User: The target is an FHA domain-containing protein from Cyanophyceae: MSQPTQPDSVTQLQAHQPRLVHVRTGTVVQIPRHQNVLLMGKPNDHLPPDINVAVFPDADVVSRIHARLVVQDAQLAIEDMGSTNGTYVNGQRLRPGERCSLQVGDWIALGKEDKVTFLLQQE
The starting design is a 91-residue minibinder: SKEFEKLVEELEEMIEELKEIVEEMVKEEKEKGEKPGDDPGLNIIAAILNALIDFIYPIVKPVLERGVYSPAEYQLFKLYDMASTLVDAIN

The two are predicted to dock like this:
């Protein structure tokens, strides 16, 4: 790489990493490489999530303990944590505790109706 | 354990009953043009819900750290979120 494209000095860390893209806003959510388990949900005073979805529109459908990503080596999976409105992968609702392997191009919704939906991409 | 499963069932019953009461009382306050947080009865219920949350949270936190959960533990996660949502609806 030439010049950075960059911008700059950070570009090299991003190649080939999975990321979630919030469909309605285009916002990129990076998946940290150093954590194996990441809780997804909206925050409260007692129990902050690793991936705070309250930053997205319509996140009121999301539970505080909604879903978790399990990250091991090159394998990414998602598990519903007993959410009120469910976790959906490509339109299919997961059962509580069901762990679903994810692939690039998968569509993940927290709750119903596309309100909080992510696309799994690889950079 | 059977004792833990019974505790979760009892919490479920209490929180579901409080949910029905809160939903009806909040609806009534909004129809009157009042804020739910100004109603003394709803404030008492919020205090009960906060006490339940304070009871549940110390159980939830170490369970989450284990990484493997029973069906009752998944239900407890849901009850924690439900109680918290009801407090927010009052406040």
């Amino acid at each position: 790489m030439s010049q950075p494209t960059q911008p700059d000095s950070v570009t090299q860390l991003q190649a080939h990493q999975p990321r979630l893209v919030h469909v309605r806003t285009g916002t990129v959510v990076q998946i940290p490489r150093h954590q194996n388990v990441l809780l997804m949900g909206k925050p409260n005073d007692h129990l902050p999530p690793d991936i705070n979805v309250a930053v997205f529109p319509d996140a009121d459908v999301v539970s505080r303990i909604h879903a978790r990503l399990v990250v091991q080596d090159a394998q990414l999976a998602i598990e519903d944590m007993g959410s009120t409105n469910g976790t959906y992968v490509n339109g299919q609702r997961l059962r509580p505790g069901e762990r679903c392997s994810l692939q690039v191009g998968d569509w993940i919704a927290l709750g119903k109706e596309d309100k909080v939906t992510f696309l799994l991409q690889q950079e | 354990s059977k004792e833990f499963e019974k505790l979760v069932e009892e919490l479920e019953e209490m929180i579901e009953e409080l949910k029905e009461i809160v939903e009806e009382m909040v609806k009534e306050e909004k129809e009157k043009g009042e804020k739910p947080g100004d109603d003394p009865g709803l404030n008492i219920i919020a205090a009960i819900l906060n006490a339940l949350i304070d009871f549940i949270y110390p159980i939830v936190k170490p369970v989450l750290e284990r990484g493997v959960y029973s069906p009752a533990e998944y239900q407890l996660f849901k009850l924690y979120d439900m109680a918290s949502t009801l407090v927010d609806a009052i406040n």
How does it sit?

Expert: All structures and binding outcomes here are computed predictions, not assay results. The binder's third helix lies across the target's Arg64, Ile65 and Met81. Its second helix meets target His46 and Leu47, and the connecting loop reaches target Arg68.

User: Suppose I53L/D81E is introduced. Binder Ile53 grazes target His46, while Asp81 hydrogen-bonds to target Ser63 and Arg64 and forms a salt bridge with the latter. What happens to binding?

Expert: It is predicted to weaken, so the starting design remains the parent sequence. Leu53 still grazes His46. Glu81 keeps the salt bridge but loses the Ser63 hydrogen bond and its own backbone's bond to Arg64. Its extra length may fit poorly, though this candidate isolates neither edit.

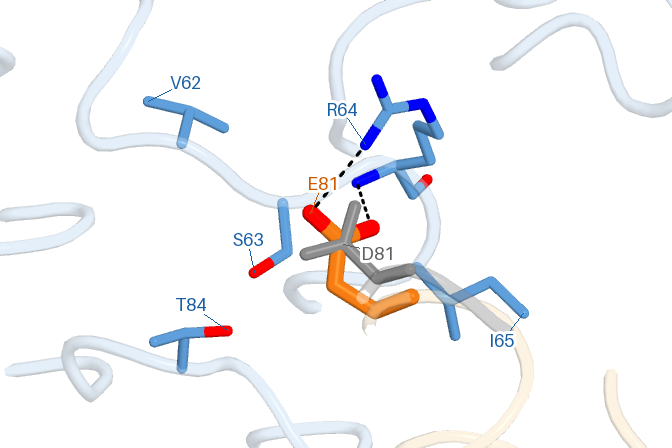
D81E beside target Ser63 and Arg64, with the old side chain gray, the new one orange and target residues blue. Each close-up shows one of several predicted models, with close polar atoms joined by dashes; the description keeps to bonds found in a majority of the models.

User: Binder Ser84 rests against target Arg64. Which binds more strongly, S84Y or the parent sequence?

Expert: The candidate is predicted to be stronger, and the edit is kept. Tyr84 retains Arg64, touches target Asn44 and His46, and hydrogen-bonds to the backbone of target Asp45. A longer side chain probably spans a gap that serine cannot.

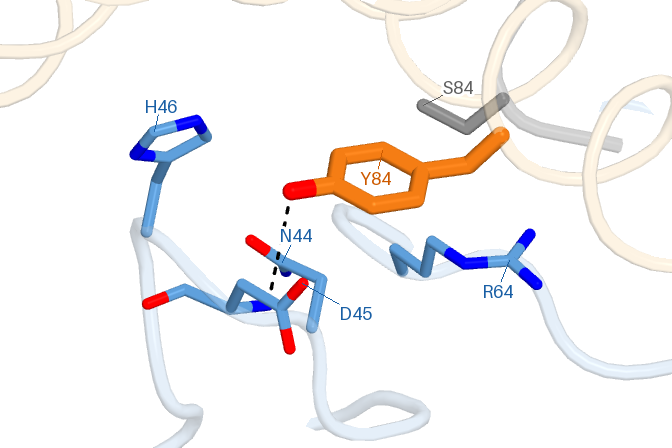
S84Y with target Asn44, Asp45, His46 and Arg64.

User: Binder Glu23, in the first helix, has no lasting target contact. Tyr80, in the third, hydrogen-bonds to target Asn44 and touches Leu47 and Ile65. Does E23D/Y80L hold on as well?

Expert: No, it is expected to hold less well and is dropped. Asp23 stays clear of the target, and Leu80 only brushes Ile65. Lost ring packing is a plausible cause, although the edits come together.

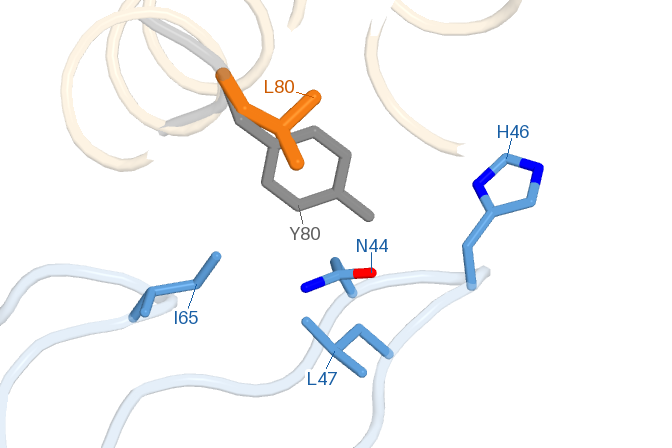
Y80L with target Asn44, Leu47 and Ile65.

User: In the binder's loop, Gly67 bonds through its backbone to target Arg68. How should G67V rank against the parent sequence?

Expert: Far below it in predicted binding, so glycine stays. Val67 keeps that bond and adds one to target Arg99, but binder Tyr69 switches its hydrogen bond from target Arg68 to Glu79, which binder Tyr74 releases. The loop may need glycine's backbone freedom.

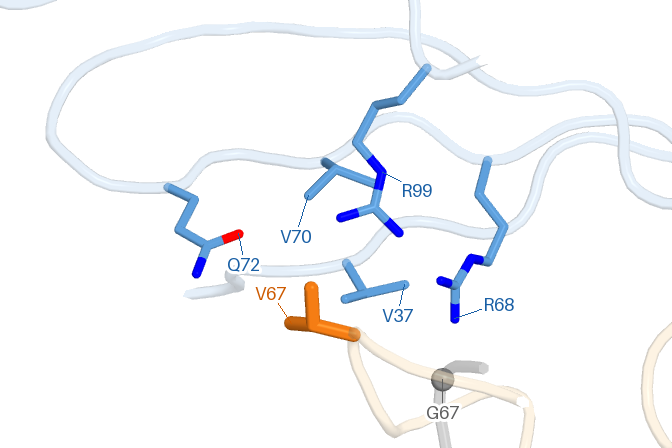
G67V near target Arg68 and Arg99.

User: Binder Tyr74, in the third helix, hydrogen-bonds to target Glu79 and covers Met81, Pro96 and Gly97. Does Y74L gain or lose affinity?

Expert: Neither, by prediction, and the parent sequence stands. Leu74 gives up the hydrogen bond but covers the same patch plus target Gly82, suggesting that nonpolar contact suffices here.

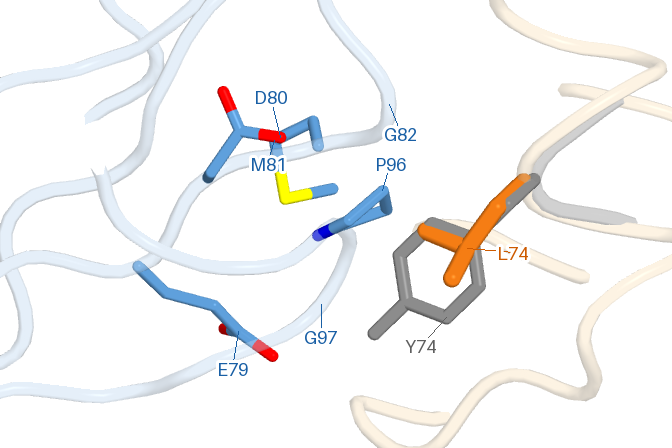
Y74L with target Glu79, Met81, Gly82 and Pro96.

User: Is Y80F bad news for binding? It removes the binder hydroxyl that bonds to target Asn44.

Expert: No, predicted binding rises, and the edit carries forward. Phe80 still nestles against target Asn44, Leu47 and Ile65, while binder Tyr84 now hydrogen-bonds to target His46. The ring seems to matter more than the hydroxyl.

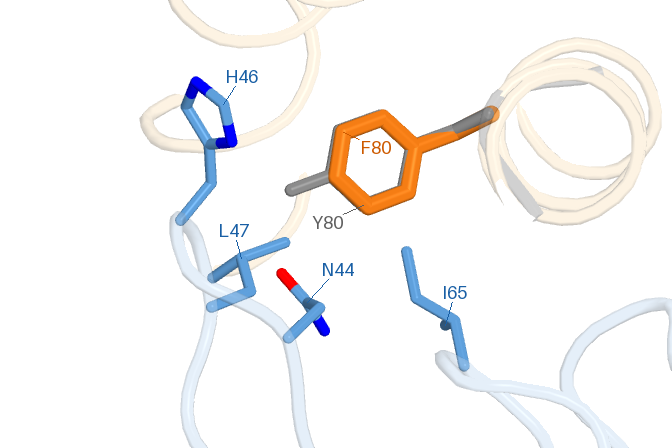
Y80F among target Asn44, His46, Leu47 and Ile65.

User: Binder Tyr69 bonds to target Arg68 and touches Met81, while third-helix Phe77 covers target Ile65 and Met81. What would Y69L/F77D do?

Expert: Modelled binding weakens, so neither edit stays. Leu69 only skims its partners, and Asp77 loses Met81. Removing rings and placing a charge beside nonpolar residues could both contribute.

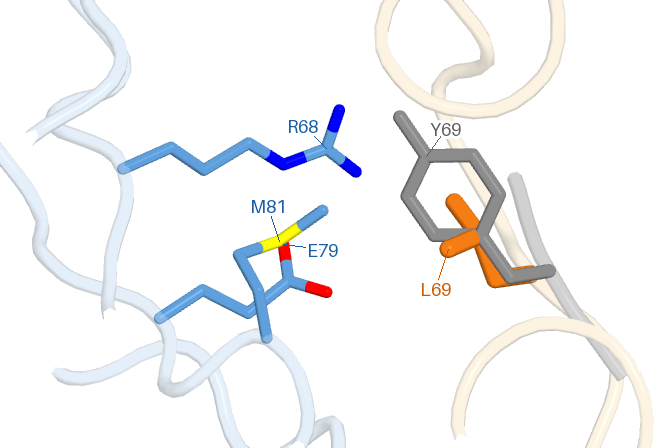
Y69L with target Arg68, Glu79 and Met81.

User: Rank Y69F/Y74L against the parent sequence. These binder tyrosines flank target Met81 and bond to target Arg68 and Glu79, respectively.

Expert: The candidate is computed to bind more strongly and becomes the parent sequence. Those hydrogen bonds go, but Phe69 still lies against Arg68 and Met81, and Leu74 adds target Gly82. Y74L alone is neutral in an earlier background, so Phe69 or the combination may be responsible.

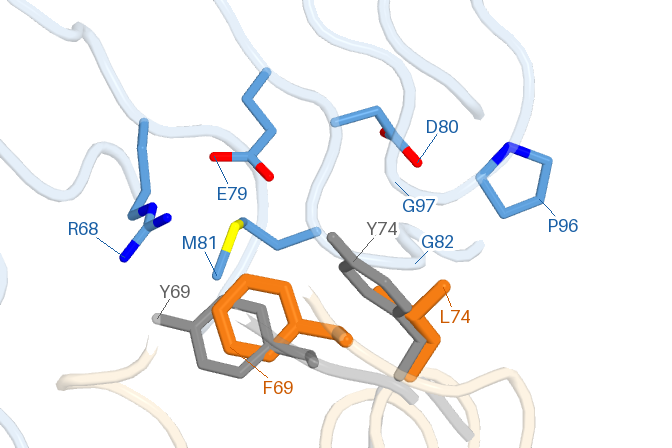
Y69F/Y74L with target Arg68, Met81, Gly82 and Pro96.

User: Binder Lys78, in the third helix, leans on target Thr84. Does K78R hold on as well?

Expert: Yes, about as well by prediction, and lysine stays. Arg78 only brushes target Gly82 and Thr84, so its larger charged group apparently adds little.

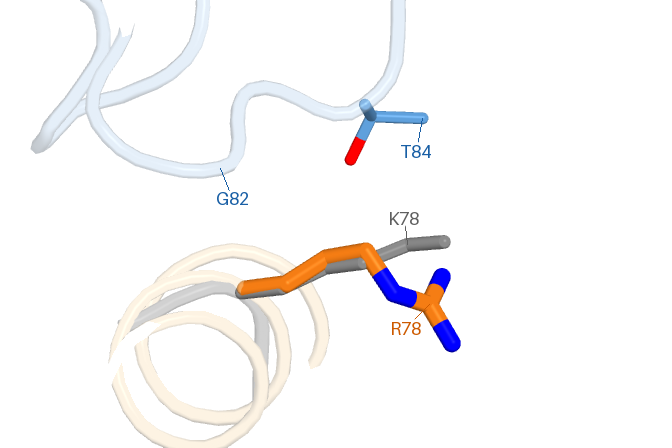
K78R beside target Gly82 and Thr84.

User: Binder Ile53 touches target His46, Phe69 meets target Arg68 and Met81, and Asp81 engages target Ser63 and Arg64. Where does I53L/F69R/D81E rank?

Expert: Far below the parent sequence in predicted binding, so it is dropped. Leu53 scarcely reaches His46, Arg69 finds no stable partner, and Glu81 loses a backbone bond to Arg64. Repulsion between Arg69 and target Arg68 may contribute, but no edit is isolated.

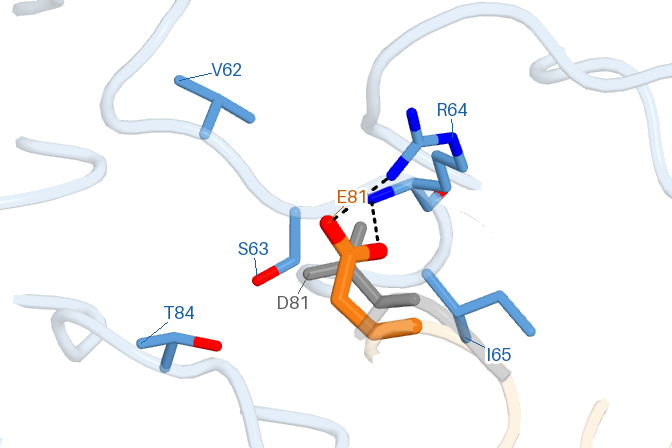
D81E with target Ser63, Arg64 and Ile65.

User: Does D81E alone, at that same Ser63 and Arg64 site on the target, gain or lose affinity?

Expert: It loses a great deal of predicted affinity, so aspartate stays. The salt bridge survives, but Glu81's backbone no longer bonds to Arg64, and binder Tyr57, Leu74 and Lys78 lose contacts. The extra methylene probably nudges the helix out of position.

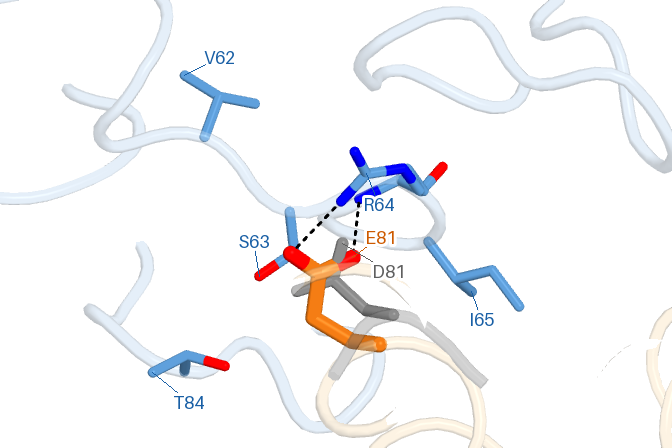
D81E near target Ser63, Arg64 and Thr84.

User: Is D54E/V63I/R66H bad news? In the binder's second helix, Asp54 bonds to target His46 and Val63 has no lasting contact. Loop residue Arg66 bonds through its backbone to target Arg68.

Expert: No, computed binding rises, and all three edits are kept. Glu54 both bonds to and rests against His46, Ile63 stays off the target, and His66 keeps the backbone bond. Binder Val60, Lys61 and Phe80 gain contact with target Leu47 as Leu64 loses it. This resettling may help, but no single edit earns the credit.

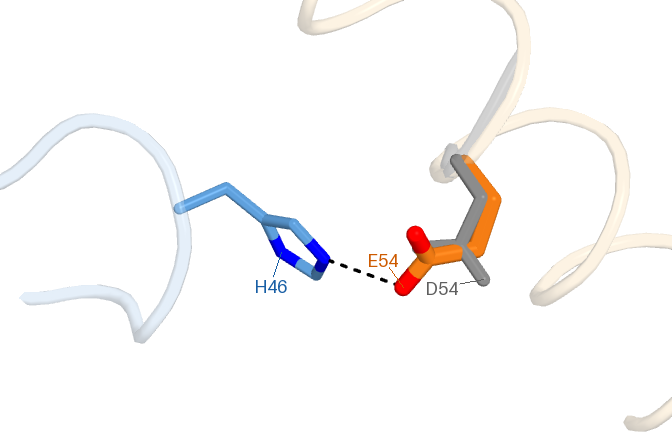
D54E beside target His46.

User: Binder Thr85, in the third helix, hydrogen-bonds to target Arg64. Suppose T85D is introduced?

Expert: Little change in binding is expected, and threonine stays. Asp85 forms salt bridges with target Lys42 and Arg64, perhaps offset by the cost of shedding water from those charges.

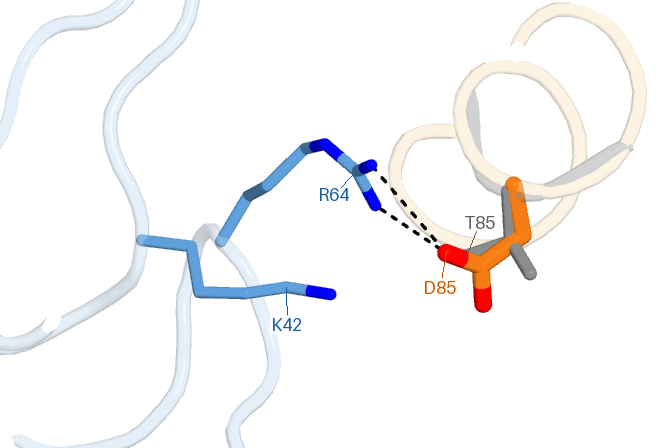
T85D with target Lys42 and Arg64.

User: Binder Tyr84 touches target Asn44 and Arg64 and bonds to Asp45 and His46. Which is stronger, Y84E or the parent sequence?

Expert: They look equivalent in the predictions, so tyrosine remains. Glu84 still bonds to His46 and lies against Arg64, suggesting that reach and a polar tip matter more than a ring.

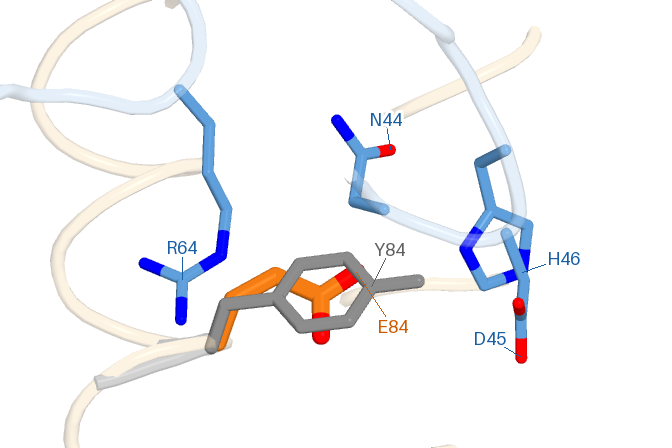
Y84E with target Asn44, Asp45, His46 and Arg64.

User: Binder Leu64 makes a backbone bond to target Arg68, and Phe80 sits among target Asn44, His46, Leu47 and Ile65. Does L64Q/F80L hold on as well?

Expert: No, its modelled hold is weaker, and it is dropped. Gln64 keeps the bond and adds target Met81, but Leu80 only grazes Leu47 and Ile65. This again suggests that position 80 needs a ring, though leucine is not tested alone.

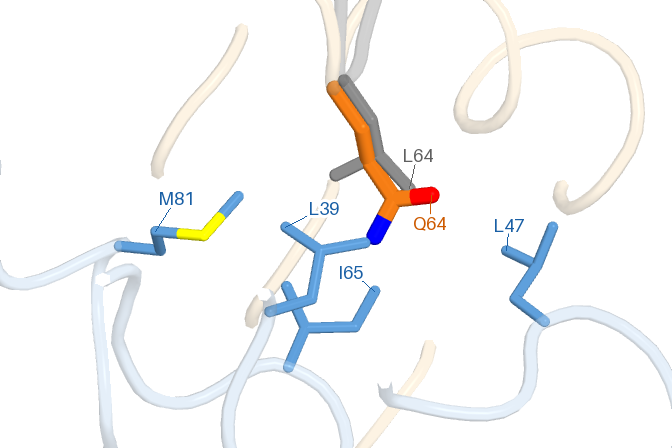
L64Q near target Leu39, Leu47, Ile65 and Met81.

User: Binder Glu54 bonds to and touches target His46. How should E54K rank?

Expert: Level with the parent sequence in predicted binding, so glutamate stays. Lys54 hardly reaches His46, which suggests that this hydrogen bond is dispensable.

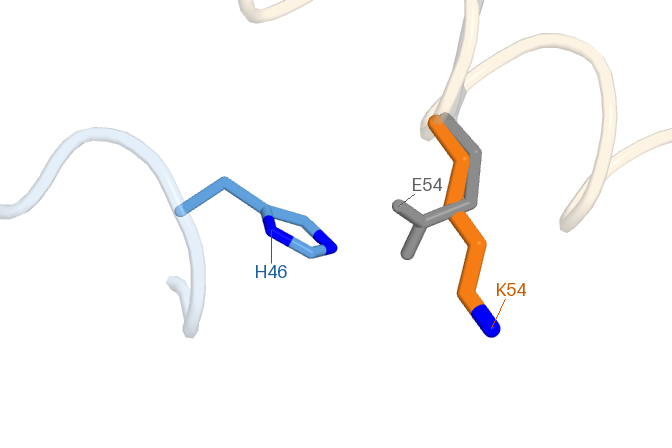
E54K beside target His46.

User: Binder Phe77 covers target Ile65 and Met81, Lys78 meets target Thr84, and Tyr84 links the target's His46 loop with Arg64. Does F77L/K78S/Y84L gain or lose affinity?

Expert: Predicted affinity falls sharply, and the parent sequence stands. Leu77 keeps its partners, Ser78 makes only glancing contact, and Leu84 loses the hydrogen bonds to target Asp45 and His46. Several smaller side chains may together loosen the fit.

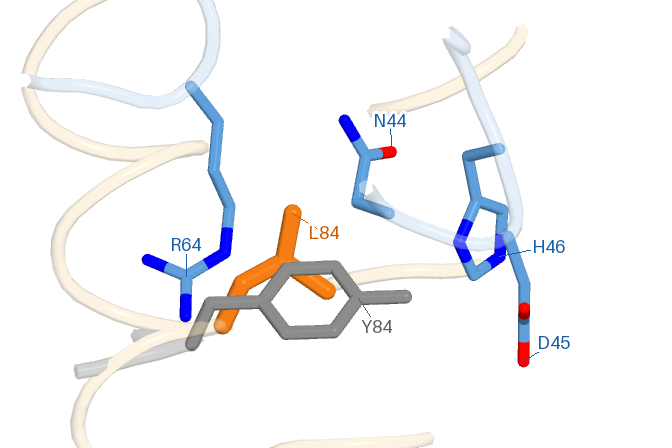
Y84L with target Asn44, Asp45, His46 and Arg64.

User: Which design is best overall?

Expert: The one carrying D54E/V63I/R66H/Y69F/Y74L/Y80F/S84Y, which has a confidently modelled interface and is predicted to bind far better than the start: SKEFEKLVEELEEMIEELKEIVEEMVKEEKEKGEKPGDDPGLNIIAAILNALIEFIYPIVKPILEHGVFSPAELQLFKLFDMAYTLVDAIN

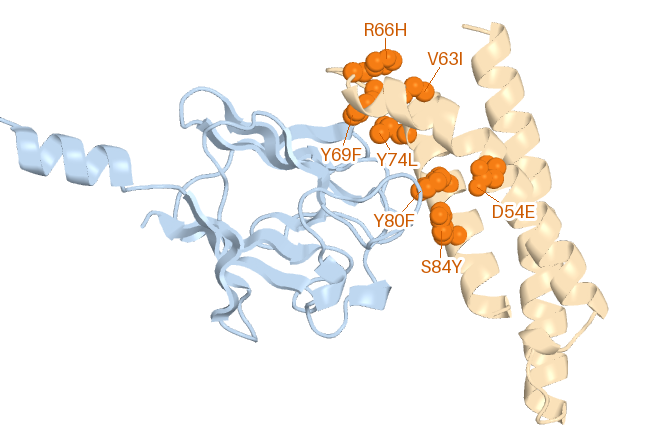
The final complex, with the target pale blue, the binder pale orange and side chains that differ from the start as orange spheres.

User: What does this target want from a binder?

Expert: The predictions favor a short acidic side chain, Asp81, against target Arg64, with binder Thr85 and Asp88 also engaging that arginine. They favor nonpolar cover around target Met81 and Ile65 from binder Phe69, Leu74, Phe77 and Phe80, and a long side chain with a polar tip at 84 to reach target His46. Binder Tyr57 lies over target His46 and Leu47, while the Gly67 loop offers its backbone to target Arg68.

They disfavor glutamate at binder position 81 and valine at 67. Less certainly, since these come with other edits, they disfavor leucine at 80 and replacing the rings at 69 or 77. Extra salt bridges from position 85 bring no predicted gain, so fit appears to count for more than added charge pairs.